# Fitting a minibinder to a helical site on a Prevotella protein

How can a sheet of β-strands grip a helical surface that mixes oily side chains with hydroxyl groups and positive charges? Nonpolar atoms need close cover, while polar ones need partners or water. The target posing this problem is a transglycosylase SLT domain-containing protein from Prevotella.

Target sequence: MKFQETTTEMENKNKYQDAPKHYLLCYNTACKKAKTCLRQIVACENINKEKIVQCVNPSVNGGENCDYYKADRIVRIAYGMGHTFDKVLATDIARIRGTLVRHFGNGSYYVRRNGKKGITPAEQEYINSIFIAYGYAEGACFDNYKDEREW

Starting binder: GKLYDLGDGVHVVLPLRKDGSAEVTIVYKDKDGNVAAMVIKVDKNGKLLEAYDDDNKPLYKEATKKVKDSEKLSPKDREIIDRAIDAFLRAKQ

Co-folded model of the target and the binder:
Amino acid sequence: MKFQETTTEMENKNKYQDAPKHYLLCYNTACKKAKTCLRQIVACENINKEKIVQCVNPSVNGGENCDYYKADRIVRIAYGMGHTFDKVLATDIARIRGTLVRHFGNGSYYVRRNGKKGITPAEQEYINSIFIAYGYAEGACFDNYKDEREW
Amino acid sequence: GKLYDLGDGVHVVLPLRKDGSAEVTIVYKDKDGNVAAMVIKVDKNGKLLEAYDDDNKPLYKEATKKVKDSEKLSPKDREIIDRAIDAFLRAKQ
């Protein structure tokens, strides 16, 4: 029994275990950015998890201006807006909510508000800006934050 | 999105988009002093495509080529929208 190989395999998979199912991979080894591209990093780590993968079409060679390049970054994701309106005047609540629903879409807004889907830094900035625009200088606060890889 | 204070109680929120187009949220004070909002959609050159009030009622739609009285922009709404488009174009530079 090869315990060393199992241990090494588990250690490698832990770093990228949260990759979305069917994460878009890339196998173009000629790419000059391959070593820093998350799609190629995950492709190297995906040896035992998926038998069928999605990958960048080899004919859409990216090079220096690749539309599919993804840096391996950790970002702060927010979850939930359960208390975000606590200091908002009743007459403003419906207007702010309506603005956010129009921007995100109804379903996409509520999955973020309920904490089922993370709120990215760009989305946090947008929501914060809307609250400030309506006169709430402290902006928007979110229920929880977690440092996660930006897939 | 970035927040811009245009003065006279007018605030504009610009989302960050790669294609150069934008859905712009405008928060302002109406003639009665109440907080109101509009959402506009513009192309990369600042051409107004659509406009909606804070009840999601359409104020303008370029694509339909039909302009009902309820879909015509008032002079005051046009002035506020023009200021927001100007801010959008300046922010792209």
């Amino acid at each position: 029994m090869k315990f060393q190989e199992t241990t090494t395999e588990m250690e490698n998979k832990n770093k990228y275990q949260d990759a979305p199912k069917h994460y878009l991979l890339c196998y173009n080894t000629a790419c000059k950015k391959a070593k820093t591209c998350l799609r190629q990093i995950v492709a190297c780590e995906n040896i035992n998890k998926e038998k069928i993968v999605q990958c960048v079409n080899p004919s859409v060679n990216g090079g220096e201006n690749c539309d599919y390049y993804k840096a391996d970054r950790i970002v702060r994701i927010a979850y939930g807006m359960g208390h975000t309106f606590d200091k908002v005047l009743a007459t403003d609540i419906a207007r702010i909510r309506g603005t956010l629903v129009r921007h995100f879409g109804n379903g996409s807004y509520y999955v973020r508000r309920n904490g089922k889907k993370g709120i990215t830094p760009a989305e946090q900035e947008y929501i914060n800006s809307i609250f400030i625009a309506y006169g709430y200088a402290e902006g928007a606060c979110f229920d929880n934050y977690k440092d996660e890889r930006e897939w | 999105g970035k927040l811009y204070d245009l003065g006279d109680g007018v605030h504009v929120v610009l989302p960050l988009r790669k294609d150069g187009s934008a859905e712009v949220t405008i928060v302002y004070k109406d003639k009665d002093g109440n907080v109101a909002a509009m959402v506009i959609k513009v192309d990369k050159n600042g051409k107004l495509l659509e406009a909606y009030d804070d009840d999601n009622k359409p104020l303008y739609k370029e694509a339909t080529k039909k302009v009902k009285d309820s879909e015509k922009l008032s002079p005051k709404d046009r002035e506020i929208i023009d200021r927001a488009i100007d801010a959008f174009l300046r922010a792209k530079q």

Every structure and binding outcome here comes from computation, with nothing measured. Each round mutates the parent, the best design so far. The binder has 93 residues; below, residues numbered 95 or higher are the target's, and all others are the binder's.

## Round 1: serine in place of Gly1

Problem: The backbone of Gly1 hydrogen-bonds to target Ser129. What is serine here likely to do to binding?

Solution: Likely nothing, by prediction, so glycine stays. Ser1 rests against Tyr126 instead, perhaps trading one modest interaction for another.

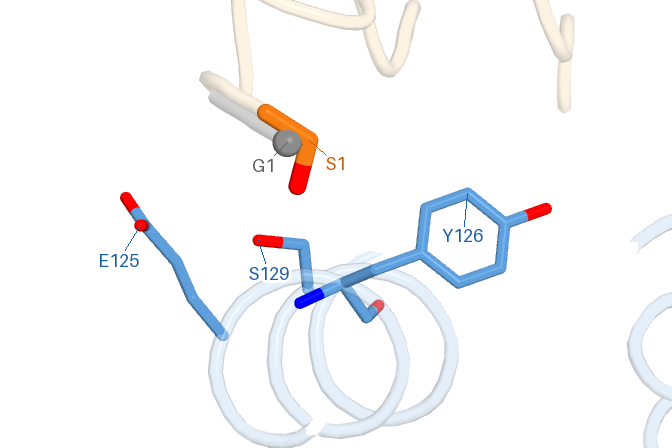
Serine (orange) in place of Gly1 (gray), with target Glu125, Tyr126 and Ser129 (blue). Each close-up shows one of several predicted models, with close polar atoms joined by dashes; the discussion ignores those that don't recur across predictions.

## Round 2: leucine in place of Val27

Problem: Val27, on strand 3, sits against target Ala133 and Tyr134. Consider leucine. Does it raise, lower or preserve binding?

Solution: It lowers predicted binding, and valine stays. The variant cannot be placed reliably on the target. Its longer side chain may not fit.

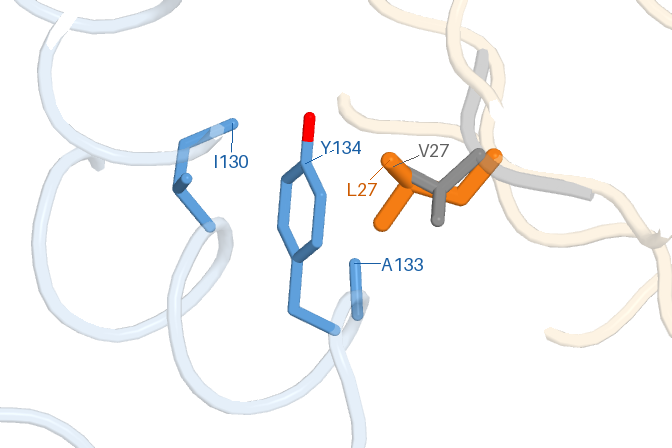
Leucine in place of Val27, overlaid on the parent's pose, with target Ile130, Ala133 and Tyr134.

## Round 3: tyrosine in place of Val27

Problem: Summarise the binding consequence of putting tyrosine where Val27 meets target Ala133 and Tyr134.

Solution: Reduced binding is predicted, so the parent stands. Again no dependable pose emerges. A bulky ring plausibly overfills a space that suits valine.

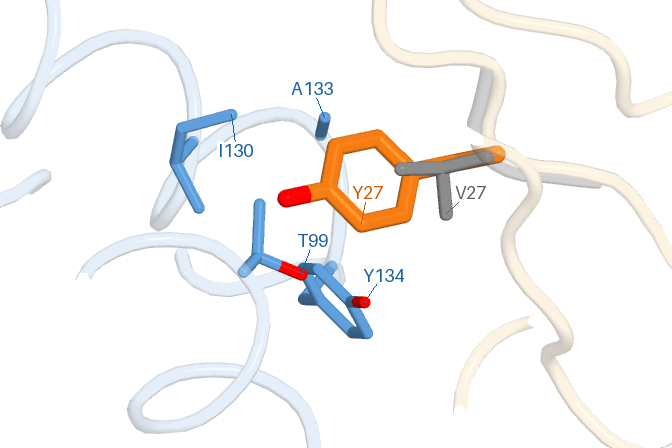
Tyrosine in place of Val27, overlaid on the parent's pose, with target Thr99, Ile130, Ala133 and Tyr134.

## Round 4: arginine in place of Val13

Problem: Val13, on strand 2, nestles against target Tyr126, Ser129 and Ile130. What is arginine likely to do to binding?

Solution: The prediction is diminished binding, and valine is kept. The bound arrangement is uncertain, but burying a long, charged side chain here is probably costly.

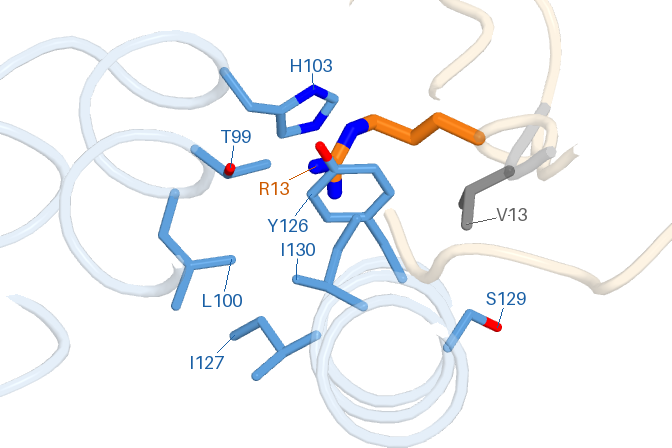
Arginine in place of Val13, overlaid on the parent's pose, with target residues including Tyr126, Ser129 and Ile130.

## Round 5: valine in place of His11

Problem: His11, on strand 2, touches target Ala133. Does valine raise, lower or preserve binding?

Solution: It raises predicted binding and is carried forward. Val11 still touches Ala133, while Leu3 gains contact with Ser129 and Pro15 with Tyr126. Compact, nonpolar and suited to strands, valine may let the sheet settle closer.

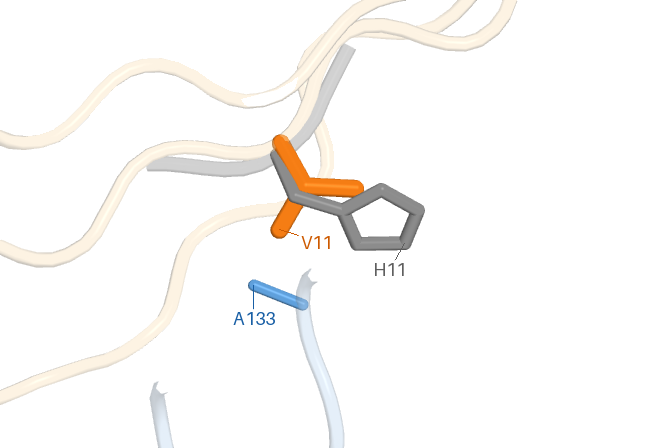
Valine in place of His11, with target Ala133.

## Round 6: serine in place of Glu23

Problem: Glu23, on strand 3, only grazes target Arg102 and His103. Summarise the binding consequence of serine.

Solution: Reduced predicted binding, so glutamate stays. Ser23 hydrogen-bonds to His103 and Thr25 to Tyr126, but Leu3 and Val11 both lose Ala133. The bonds apparently cannot repay the lost packing, and removing a negative charge near Arg102 may also hurt.

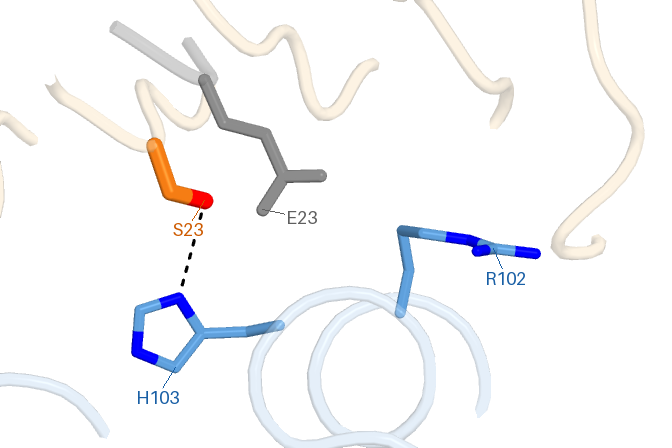
Serine in place of Glu23, with target Arg102 and His103.

## Round 7: phenylalanine in place of Val39

Problem: Val39, on strand 4, leans on target Arg102. What is phenylalanine likely to do to binding?

Solution: It is predicted to enhance it, and this variant becomes the parent. Phe39 reaches Thr99 as well as Arg102, although Asp54 loses its packing against Arg95. The broad ring probably covers surface that valine cannot reach.

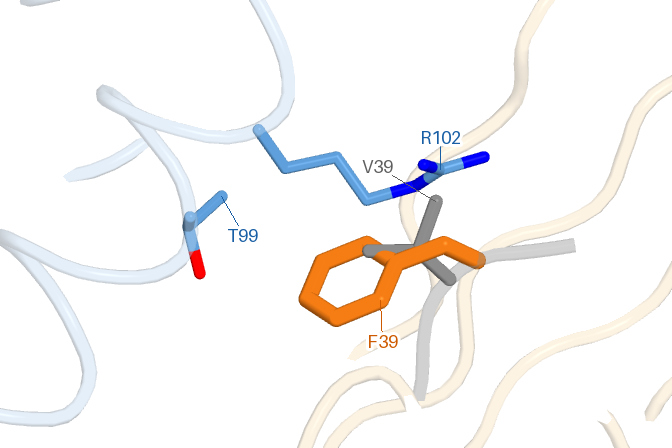
Phenylalanine in place of Val39, with target Thr99 and Arg102.

## Round 8: arginine in place of Val13

Problem: The parent now carries Val11 and Phe39. Consider arginine again where Val13 meets target Tyr126, Ser129 and Ile130. Does it raise, lower or preserve binding?

Solution: It lowers predicted binding sharply and is discarded. No trustworthy pose results. Gains elsewhere seem unable to offset bulk and charge here.

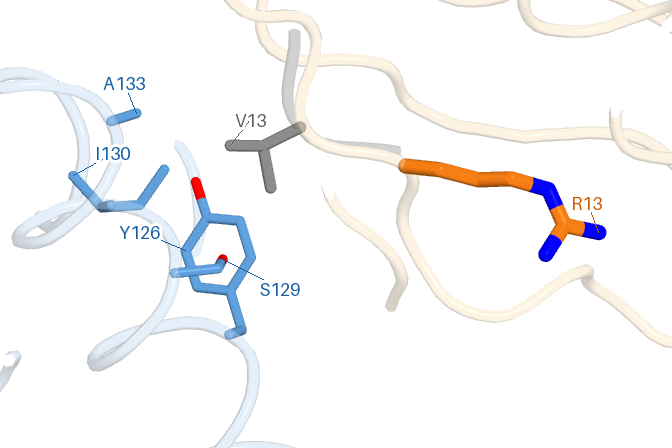
Arginine in place of Val13, with target Tyr126, Ser129, Ile130 and Ala133.

## Round 9: proline in place of Val27

Problem: Summarise the binding consequence of proline where Val27 contacts target Ala133 and Tyr134.

Solution: Greatly reduced binding is predicted, and valine remains. The variant's placement is unresolved. Proline is small, but it lacks a backbone amide hydrogen and may distort the strand.

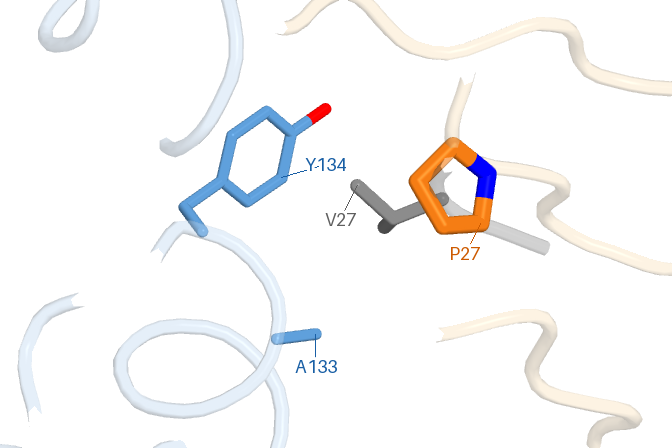
Proline in place of Val27, with target Ala133 and Tyr134.

## Round 10: glutamate in place of Pro15

Problem: Pro15, on strand 2, lies against target His103 and Tyr126. What is glutamate likely to do to binding?

Solution: Enhanced binding is expected, and the mutation is kept. Glu15 touches the same residues, so contacts alone do not explain the gain. Glutamate may suit the strand better, or complement the polar groups on those rings.

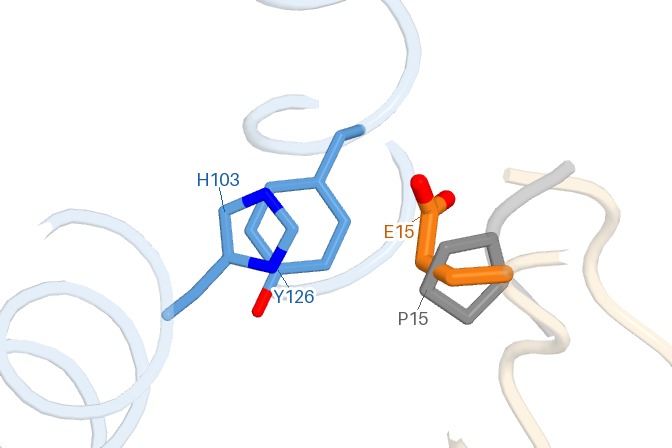
Glutamate in place of Pro15, with target His103 and Tyr126.

## Round 11: glutamate in place of Pro58

Problem: Pro58 lies in a loop with no lasting target contact. Does glutamate raise, lower or preserve binding?

Solution: It roughly preserves predicted binding, and the parent is unchanged. Glu58 finds no steady partner either, which probably explains the indifference.

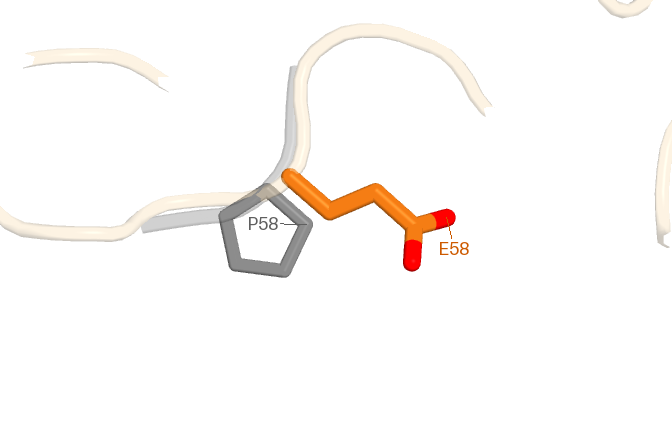
Glutamate in place of Pro58, with no target residue near enough to show.

## Round 12: glycine in place of Asp54

Problem: Loop residue Asp54 forms a salt bridge with target Arg95. Summarise the binding consequence of glycine.

Solution: Essentially unaltered predicted binding, so aspartate stays. Gly54 makes no stable target contact, but Val35 now packs against Arg95. That may compensate, or the bridge may contribute little.

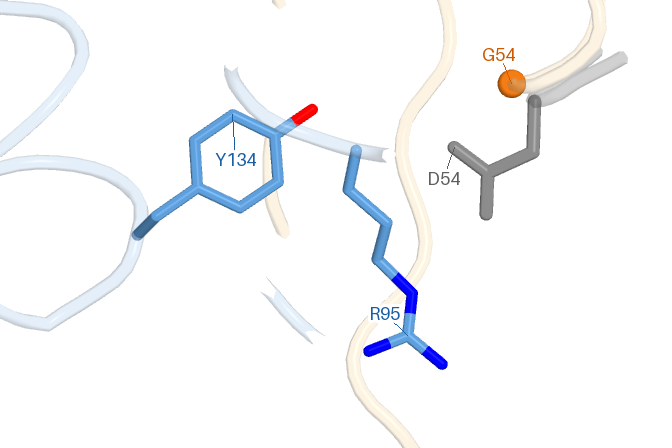
Glycine in place of Asp54, with target Arg95 and Tyr134.

## Round 13: tyrosine in place of Phe39

Problem: Phe39 covers target Thr99 and Arg102. What is tyrosine likely to do to binding?

Solution: Little change is predicted, and phenylalanine stays. Tyr39 keeps both contacts and hydrogen-bonds to Thr99. That bond may merely repay the cost of taking the hydroxyl out of water.

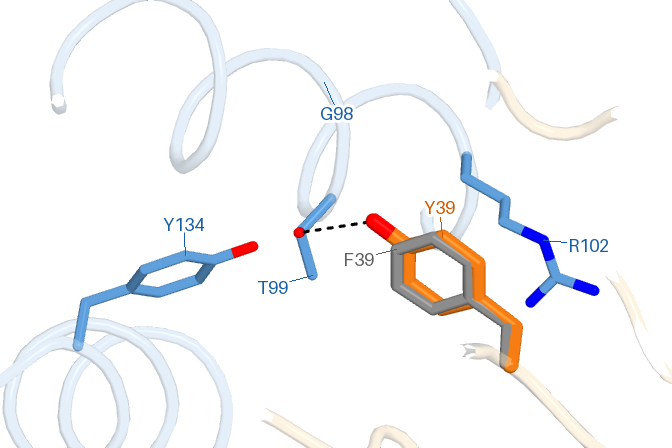
Tyrosine in place of Phe39, with target Gly98, Thr99, Arg102 and Tyr134.

## Round 14: asparagine in place of Tyr52

Problem: Tyr52, on strand 5, now just brushes target Arg102. Consider asparagine. Does it raise, lower or preserve binding?

Solution: It about preserves computed binding and is not adopted. Asn52 packs against Arg102, suggesting that this peripheral contact needs no ring.

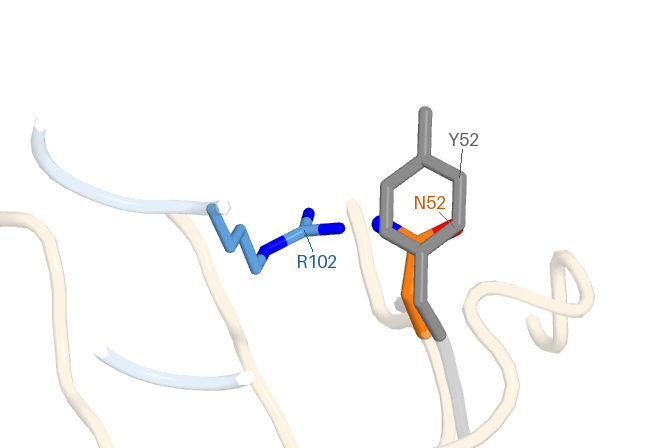
Asparagine in place of Tyr52, with target Arg102.

## Round 15: leucine in place of Val27

Problem: Val27 still meets target Ala133 and Tyr134. Summarise the binding consequence of leucine in the current parent.

Solution: Greatly reduced predicted binding, so valine stays. Leu27 keeps both contacts and Thr25 gains a hydrogen bond to Tyr126. However, Gly1 loses its bond to Ser129, Leu3 leaves Ala133 and Val13 leaves Ile130. The longer side chain seems to prop the sheet away from the helix.

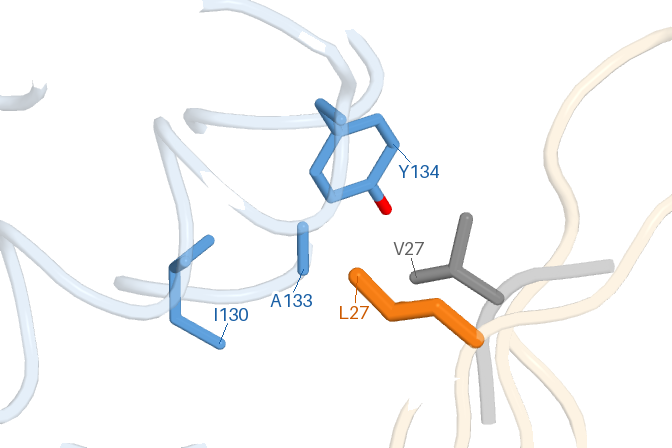
Leucine in place of Val27, with target Ile130, Ala133 and Tyr134.

## What this target wants from a binder

The best design comes from round 10 and combines Val11, Glu15 and Phe39. Its interface is confidently modelled, and its predicted binding is far better than the starting binder's.

Final sequence: GKLYDLGDGVVVVLELRKDGSAEVTIVYKDKDGNVAAMFIKVDKNGKLLEAYDDDNKPLYKEATKKVKDSEKLSPKDREIIDRAIDAFLRAKQ

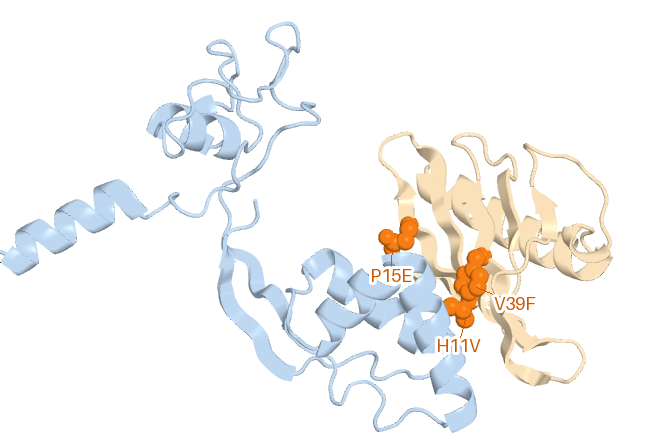
The final complex, with the target pale blue, the binder pale orange and the mutated side chains as orange spheres.

The predictions favor compact nonpolar side chains against the target helix bearing Ile130, Ala133 and Tyr134: valines at binder positions 11, 13 and 27, flanked by Leu3, Thr25 and Val35. They favor an aromatic ring at 39, over target Thr99 and Arg102, and glutamates at 15 and 23, near target His103. Binder positions 1, 52, 54 and 58 tolerate the mutations tried.

They disfavor arginine at 13, larger side chains or proline at 27, and new hydrogen bonds that come at the expense of packing around target Ala133.